The target is a TFIIB-type zinc ribbon-containing protein from Spirochaetia: MSGGQNVKSVRIWRTLNVDEVKEQTMLIEDLYGFCGNCRAVGLNYLTDAACKECGTQFKYLASKLKDPAEIGKILNRIKKEGLSYQLIDRDHFERASAHDAVNKLFG

The starting binder is a 116-residue nanobody, numbered sequentially along its chain: QVQLQESGGGLVQAGGSLRLSCAASGNIGSIASMGWYRQAPGKEREFVAGIHSTRTRYADSVKGRFTISRDNAKNTVYLQMNSLKPEDTAVYYCAATLEGPFSRYWGQGTQVTVSS

Predicted complex (target, then binder):
Amino acid sequence: MSGGQNVKSVRIWRTLNVDEVKEQTMLIEDLYGFCGNCRAVGLNYLTDAACKECGTQFKYLASKLKDPAEIGKILNRIKKEGLSYQLIDRDHFERASAHDAVNKLFG
Amino acid sequence: QVQLQESGGGLVQAGGSLRLSCAASGNIGSIASMGWYRQAPGKEREFVAGIHSTRTRYADSVKGRFTISRDNAKNTVYLQMNSLKPEDTAVYYCAATLEGPFSRYWGQGTQVTVSS
């Protein structure tokens, strides 16, 4: 009898450019987050489609996707507001971002 | 390698005021933003207030009652909490977000208890 919500953990890193994703991601903790481009805090992903400090347009939300209930909460909020963010596993995103920075430093 | 030390928590009656402090030390030149979060028992940690560059932001639940400010000479941020309510009872954490990798540092937290 569930509502039929698809709970998806989107791990899209293999198919996306690291720099593009970093510049268009909000890193969230529940409702609020910070800008992946400039580190501005207190952004609300339901109302702040763009960073109010640097102007980047957010396409991605990076969250700690620990369980399906938390994923479902985020997806339901997004759907209710008619928003189209893609969810990213924050731990994977942070590791990929660190790896890319090391490669650019030494490469 | 940023250390954050909170102080100023305690017990206060509803309607009262309290000021929290967070002193930053270590590699403070890498800090891009600082803020306050809180966590009540059985709840997720939630954003309270933050400062980035010269701009401040507040969660809706504290707007008009809480004020974040910064003393750059002391590398310290403050949270002035006025008109406190029992629902403000929580452990308050200072957080700093760094320029480089998406590293975030947290203090150990300070308890704020608002009695009715």

The site centers on the target's C38–V41 loop, with L27, E29, Y32, F34 and G42 in strands, E53 in another loop, and F93, E94 and S97 in a helix. All three of the binder's CDR loops reach target R39. Every structure and outcome here is a model's prediction, untested by experiment. Each mutant is built on the reference, the best design so far, and compared with it.

## M34→E

Binder M34, in CDR1, only grazes target V41. How does M34→E change binding?

It boosts predicted binding, and the mutant becomes the reference. E34 is just as peripheral, but binder H52 gains a hydrogen bond to target E53, so the benefit may be indirect.

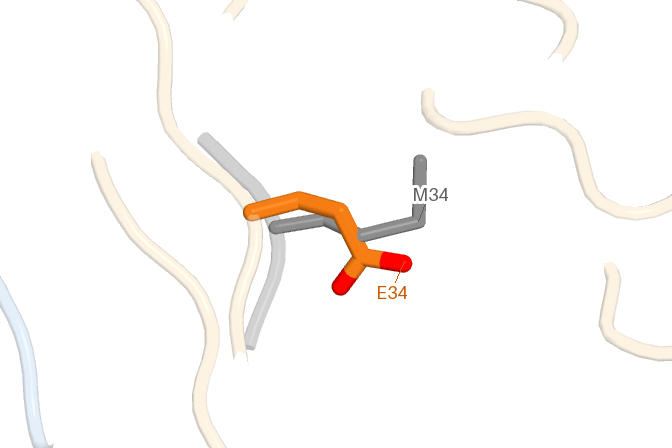
M34→E, with no target residue near enough to draw; close-ups show old side chains in gray, new ones in orange and target residues in blue. Dashes in these pictures mark polar contacts in a single prediction; the discussion ignores those that don't recur across predictions.

## L98→F + R104→K

In CDR3, L98 hydrogen-bonds through its backbone to target R39, while R104 forms a salt bridge with target E29 and lies against F34. Does binding survive L98→F + R104→K intact?

Yes, predicted binding is about the same, and the reference stays. F98 keeps the backbone bond and K104 keeps the salt bridge, plausibly because neither interaction depends on the exact side chain.

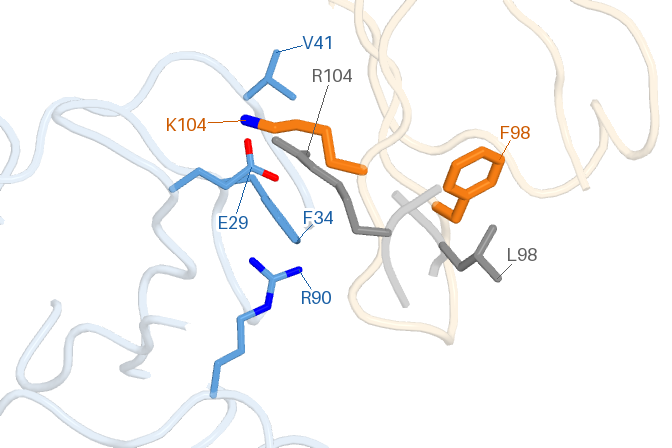
L98→F + R104→K with target E29, F34, V41 and R90.

## H52→E + T97→Q

H52, in CDR2, nestles against target C38–A40 and hydrogen-bonds to E53 and the C38 backbone. T97, in CDR3, rests on target F34. Is the H52→E + T97→Q mutant a better binder than the reference?

No, it is predicted to be far poorer, and the model cannot place it confidently. Glutamate beside target E53 could be repelled, though the longer Q97 may also interfere.

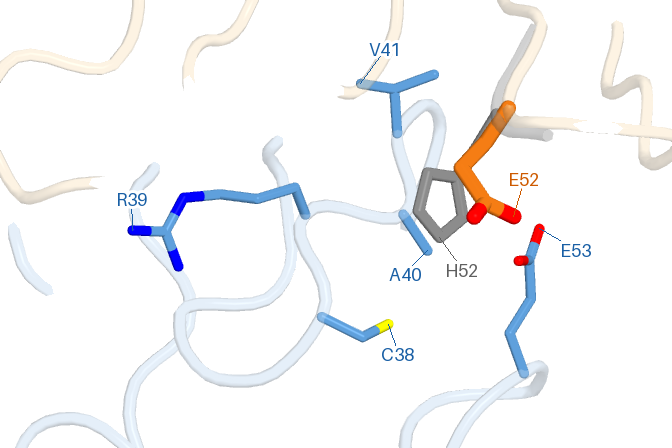
H52→E overlaid on the reference pose, with target C38–V41 and E53.

## I51→R + E99→D

I51, in CDR2, brushes target V41, and E99, in CDR3, bonds to target R39 through its backbone. What does I51→R + E99→D do to binding?

It leaves predicted binding essentially as is, so neither mutation is kept. R51 remains marginal, and D99 preserves both the backbone bond and the negative charge.

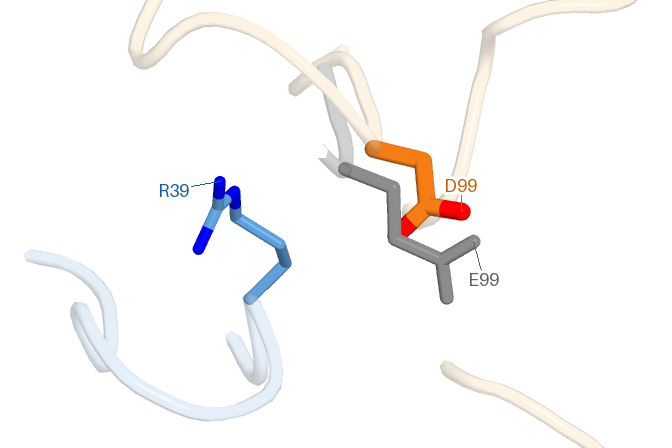
E99→D beside target R39.

## R57→G + F102→V

R57, in CDR2, hydrogen-bonds to the backbone of target V41 and G42 and pairs with D48. F102, in CDR3, contacts a patch including target L27, F93, E94 and S97. Does binding hold up under R57→G + F102→V?

No, it weakens sharply in the model. G57 has no lasting contact, and V102 reaches target L27 and F34 but loses the helix. Either loss could explain the drop.

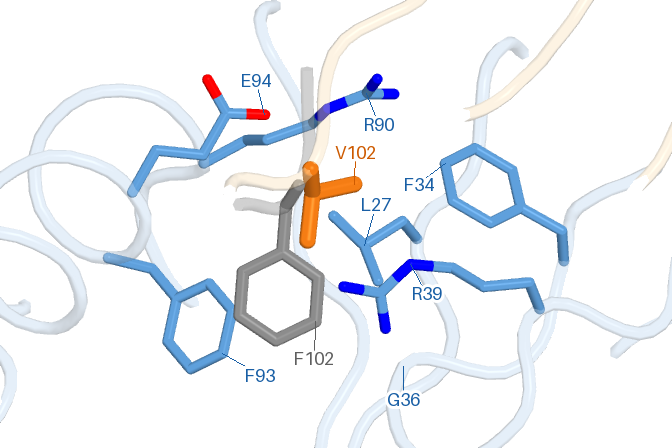
F102→V with target L27, F34, R39, F93 and E94.

## G50→R + E99→F

G50, in CDR2, sits at the edge of target V41, and E99 makes its backbone bond to target R39. Does G50→R + E99→F make a better binder?

No, the prediction is much poorer, with no reliable pose. Both mutations add bulk near the target's central loop, so crowding is possible, but their effects cannot be separated.

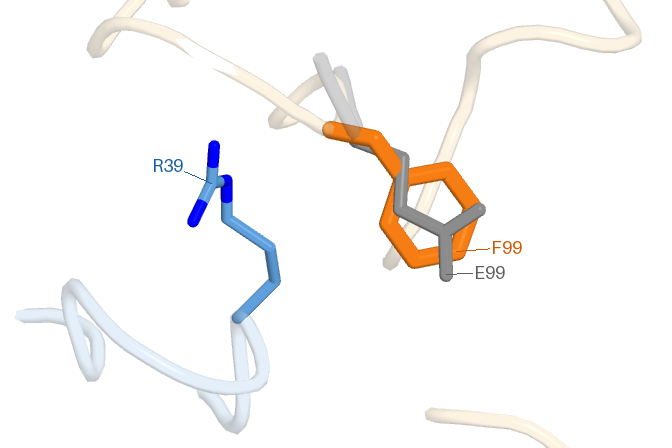
E99→F overlaid on the reference pose, beside target R39.

## E34→Y + G100→D

Binder E34 skims target V41, while G100, in CDR3, hydrogen-bonds through its backbone to target R39. How does E34→Y + G100→D affect binding?

It erodes predicted binding. Y34 adds no real contact, and D100 loses the bond without forming a salt bridge to R39. The loop may need glycine's flexibility here, although giving up E34 could also matter.

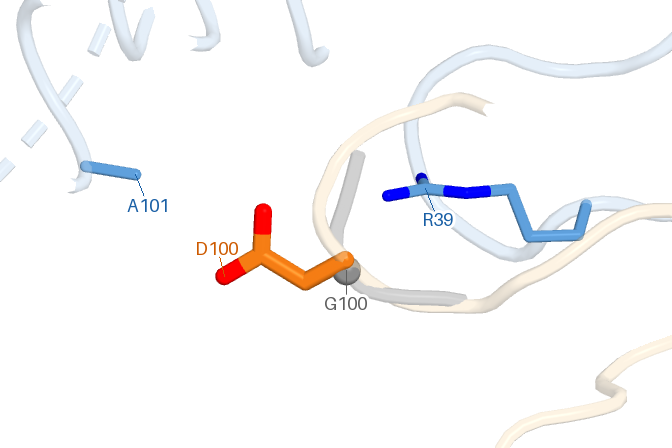
G100→D with target R39 and A101.

## S33→R + G100→N

S33, in CDR1, hydrogen-bonds to the backbone of target R39, the residue G100 also holds. Does binding come through S33→R + G100→N intact?

No, predicted binding falls steeply, and the pose becomes uncertain. Arginine may be too large for serine's spot against the target loop, and asparagine may restrict the CDR3 backbone.

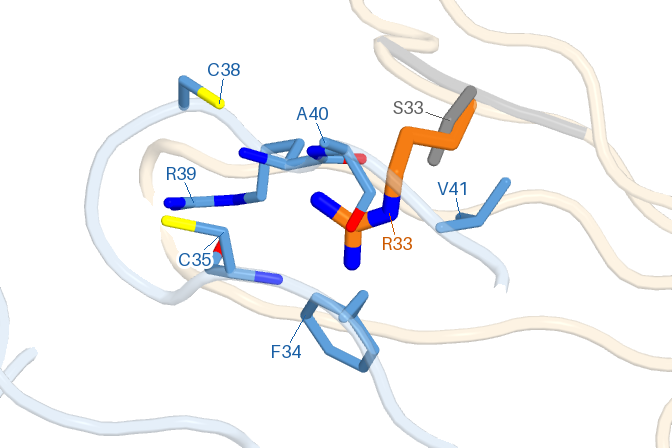
S33→R overlaid on the reference pose, with target F34, C35 and C38–V41.

## H52→I + R104→D

H52 sits against target C38–A40 and E53, and R104 pairs with target E29. Does the H52→I + R104→D version outdo the reference?

No, it is predicted to bind far more poorly and has no dependable pose. Isoleucine lacks histidine's flat, polar ring, and aspartate would face E29 with a like charge. Both are plausible causes.

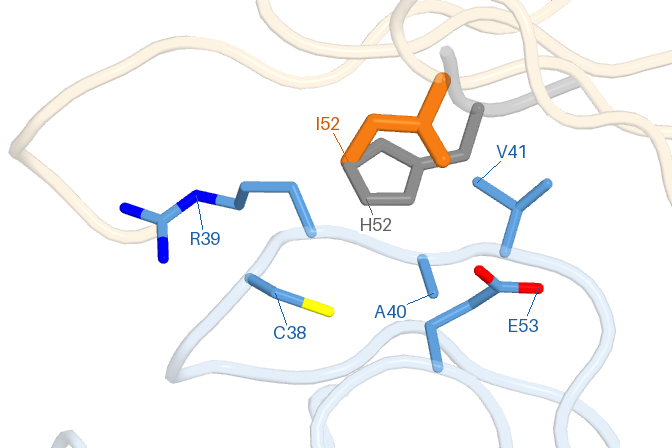
H52→I with target C38–V41 and E53.

## P101→G + R104→A

P101, in CDR3, makes only glancing contact with target R39, while R104 engages target E29 and F34. How does binding respond to P101→G + R104→A?

It improves in the model, and this mutant becomes the reference. G101 forms a backbone hydrogen bond to R39, perhaps because glycine frees the loop and restores the amide hydrogen that proline lacks. A104 still touches F34, and the salt bridge to E29 appears dispensable in this combination.

Elsewhere, framework Y37 meets target Y32 and the G42 backbone, and binder R57 pairs with target E53 as H52 gives up its hydrogen bond there.

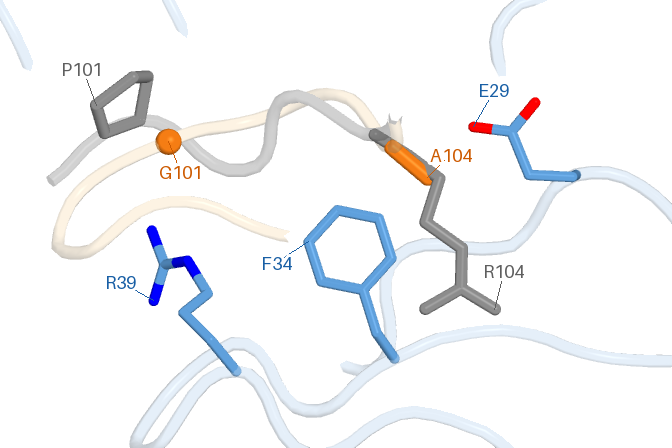
P101→G + R104→A with target E29, F34 and R39, the earlier binder overlaid on the mutant's pose.

## H52→W + L98→G

H52 now contacts target C38, A40 and E53, and L98 only brushes target R39. Does binding withstand H52→W + L98→G?

No, it is predicted to weaken greatly, with no convincing placement. Tryptophan may not fit histidine's space, and glycine at 98 could loosen CDR3.

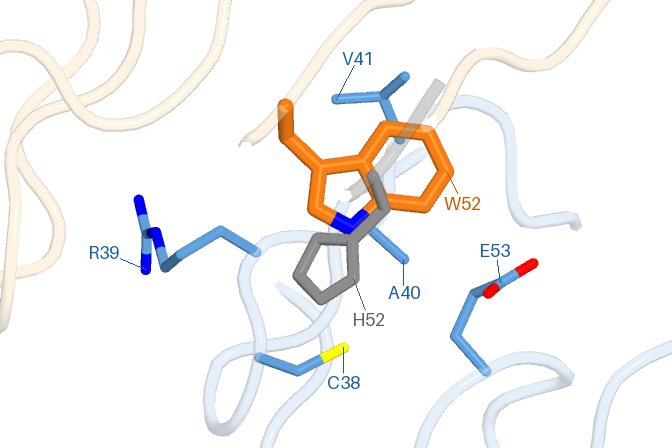
H52→W with target C38–V41 and E53.

## F102→K

F102 lies against target L27, F93, E94 and S97, and its backbone bonds to R90. Is F102→K a better binder than the reference?

No, it is much poorer in the model. K102 keeps the backbone bond and touches E94, but loses L27, F93 and S97. This lone mutation isolates the position, suggesting that a flexible, charged chain cannot replace a ring on this partly hydrophobic patch.

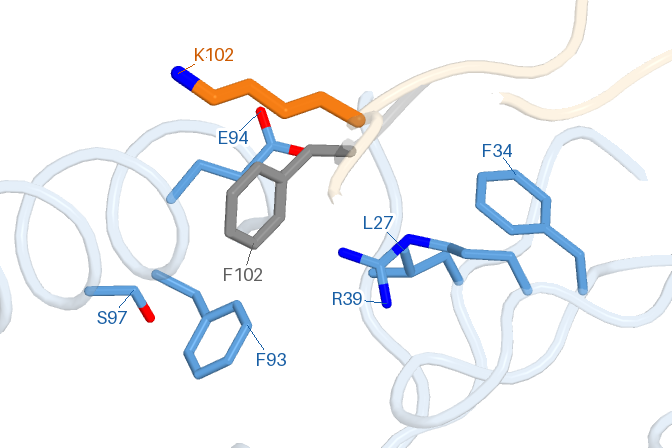
F102→K with target L27, F93, E94 and S97.

## T97→I + F102→E

T97 touches target F34 and hydrogen-bonds to the R39 backbone, while F102 covers target L27 and the helix. What does T97→I + F102→E do to binding?

It lowers predicted binding. I97 contacts target F34, R39 and V41 but has no hydroxyl for the bond. E102 forms a salt bridge with target K22, yet sits near the like-charged E94 and leaves L27 and F93. The new contacts apparently cannot cover the losses.

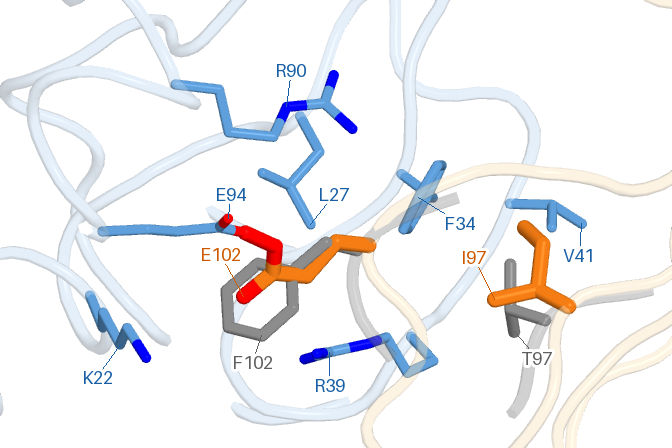
T97→I + F102→E with target K22, L27, F34, R39, V41 and E94.

## R57→E + G101→Y

R57 bonds to the backbone of target V41 and G42 and pairs with E53, despite lying near the positive K52. G101 holds target R39. Does binding survive R57→E + G101→Y?

No, predicted binding drops heavily. Y101 keeps the backbone bond and E57 pairs with target K52, but arginine's bonds disappear, as do binder Y37's contacts and T97's hydrogen bond. One favorable charge pair seems a poor trade for that network, though tyrosine's bulk may contribute.

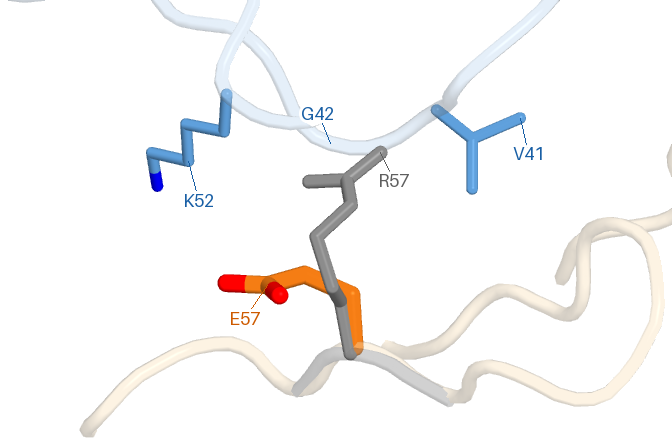
R57→E with target V41, G42 and K52, the earlier binder overlaid on the mutant's pose.

## G100→V + S103→T

In CDR3, G100 now just grazes target R39, and S103 skims target F34 and K64. Does G100→V + S103→T give a better binder?

No, it is predicted to be poorer. V100 stays marginal, and T103 only brushes target F34, R90 and E94. The contacts explain little, but two β-branched residues might constrain the loop.

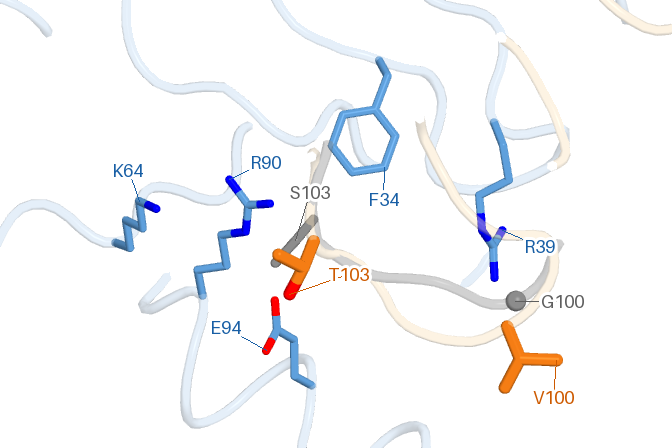
G100→V + S103→T with target F34, R39, K64, R90 and E94.

## H52→V + G101→W

H52 rests on target C38, A40 and E53, and G101 bonds to target R39. How does H52→V + G101→W change binding?

It severely erodes predicted binding, leaving no trustworthy pose. Every mutant replacing H52 has lost its pose, which suggests a close fit for histidine, although each carries a second mutation, here a bulky tryptophan.

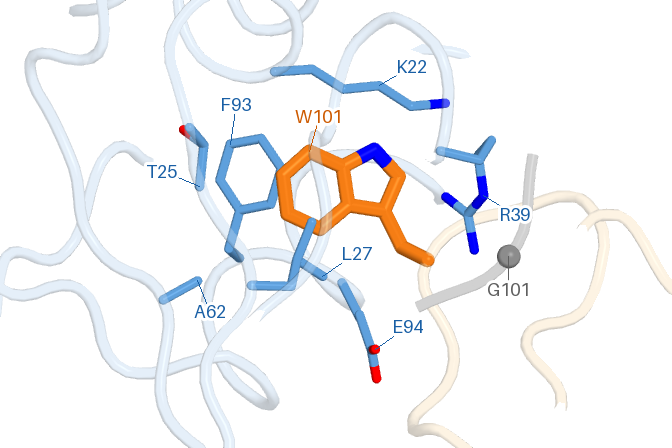
G101→W with target K22, L27, R39, F93 and E94.

## S53→R + S103→R

Binder S53, in CDR2, has no persistent target contact, and S103 lightly touches target F34 and K64. Is binding preserved with S53→R + S103→R?

Yes, and it is predicted to improve, making this mutant the reference. The contacts do not explain why: R53 remains unengaged, and R103 sits near the like-charged target R90. Binder S33 and T97 gain contact with target A40 and V41, respectively, while H52 loses its hydrogen bond to target C38 and F102 its bond to R90.

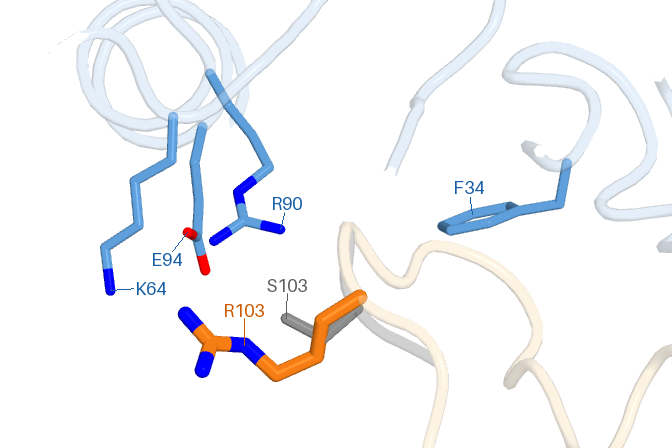
S103→R with target F34, K64, R90 and E94.

## E99→L + G100→A

E99 and G100 both lie at the fringe of target R39. Is the E99→L + G100→A mutant better than the reference?

No, its predicted binding is poorer. Both new residues remain peripheral, so direct contacts offer no explanation. Losing glycine's flexibility or the negative charge at 99 may be responsible.

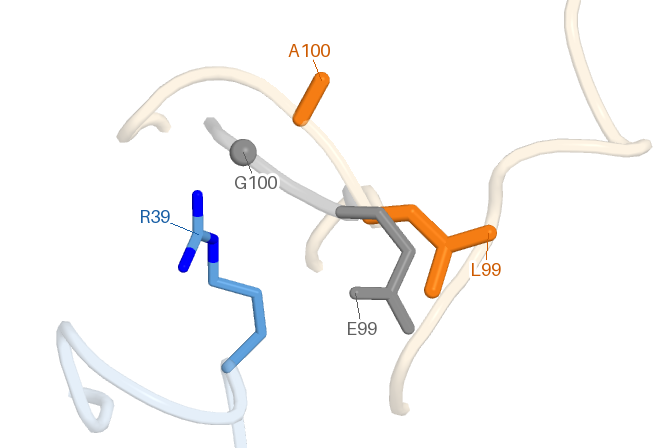
E99→L + G100→A beside target R39.

## What this target wants

The best design carries M34→E + S53→R + P101→G + S103→R + R104→A. It has a confidently modelled interface and is predicted to bind far better than the starting nanobody.

Its sequence is: QVQLQESGGGLVQAGGSLRLSCAASGNIGSIASEGWYRQAPGKEREFVAGIHRTRTRYADSVKGRFTISRDNAKNTVYLQMNSLKPEDTAVYYCAATLEGGFRAYWGQGTQVTVSS

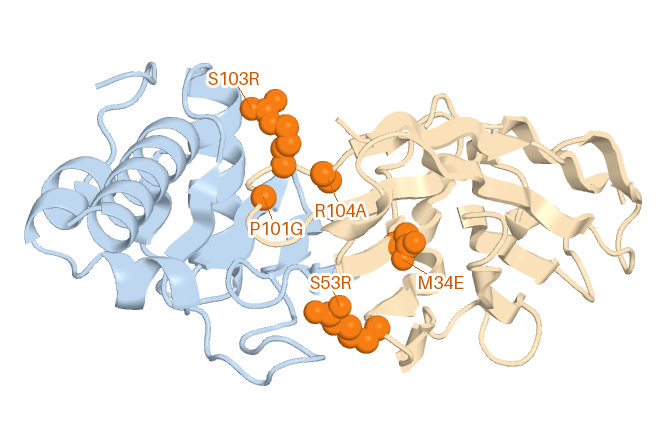
The final complex, with the target in pale blue, the binder in pale orange and side chains that differ from the start as orange spheres.

The predictions favor a binder that grips the target's C38–G42 stretch, largely through its backbone. That means small polar side chains at binder positions 33 and 97, histidine at 52, and arginine at 57 to reach both the backbone and target E53. Binder R55 also pairs with E53, and framework Y37 and F47 cover target Y32 and G42, though these three were never varied.

In CDR3, the clearest preference is phenylalanine at 102, against target L27, F93, E94 and S97. The models also favor glycine at 100 and 101 and an acidic residue at 99, while 104 can be as small as alanine. Glutamate at 34 helps without a clear direct contact, and arginines at 53 and 103 help as a pair.

The predictions argue against replacing H52, shrinking or charging position 102, adding bulk at 100 or 101, and trading R57's hydrogen bonds for a lone salt bridge. Only the effects of M34→E and F102→K are isolated, so the other preferences are inferences from paired mutations.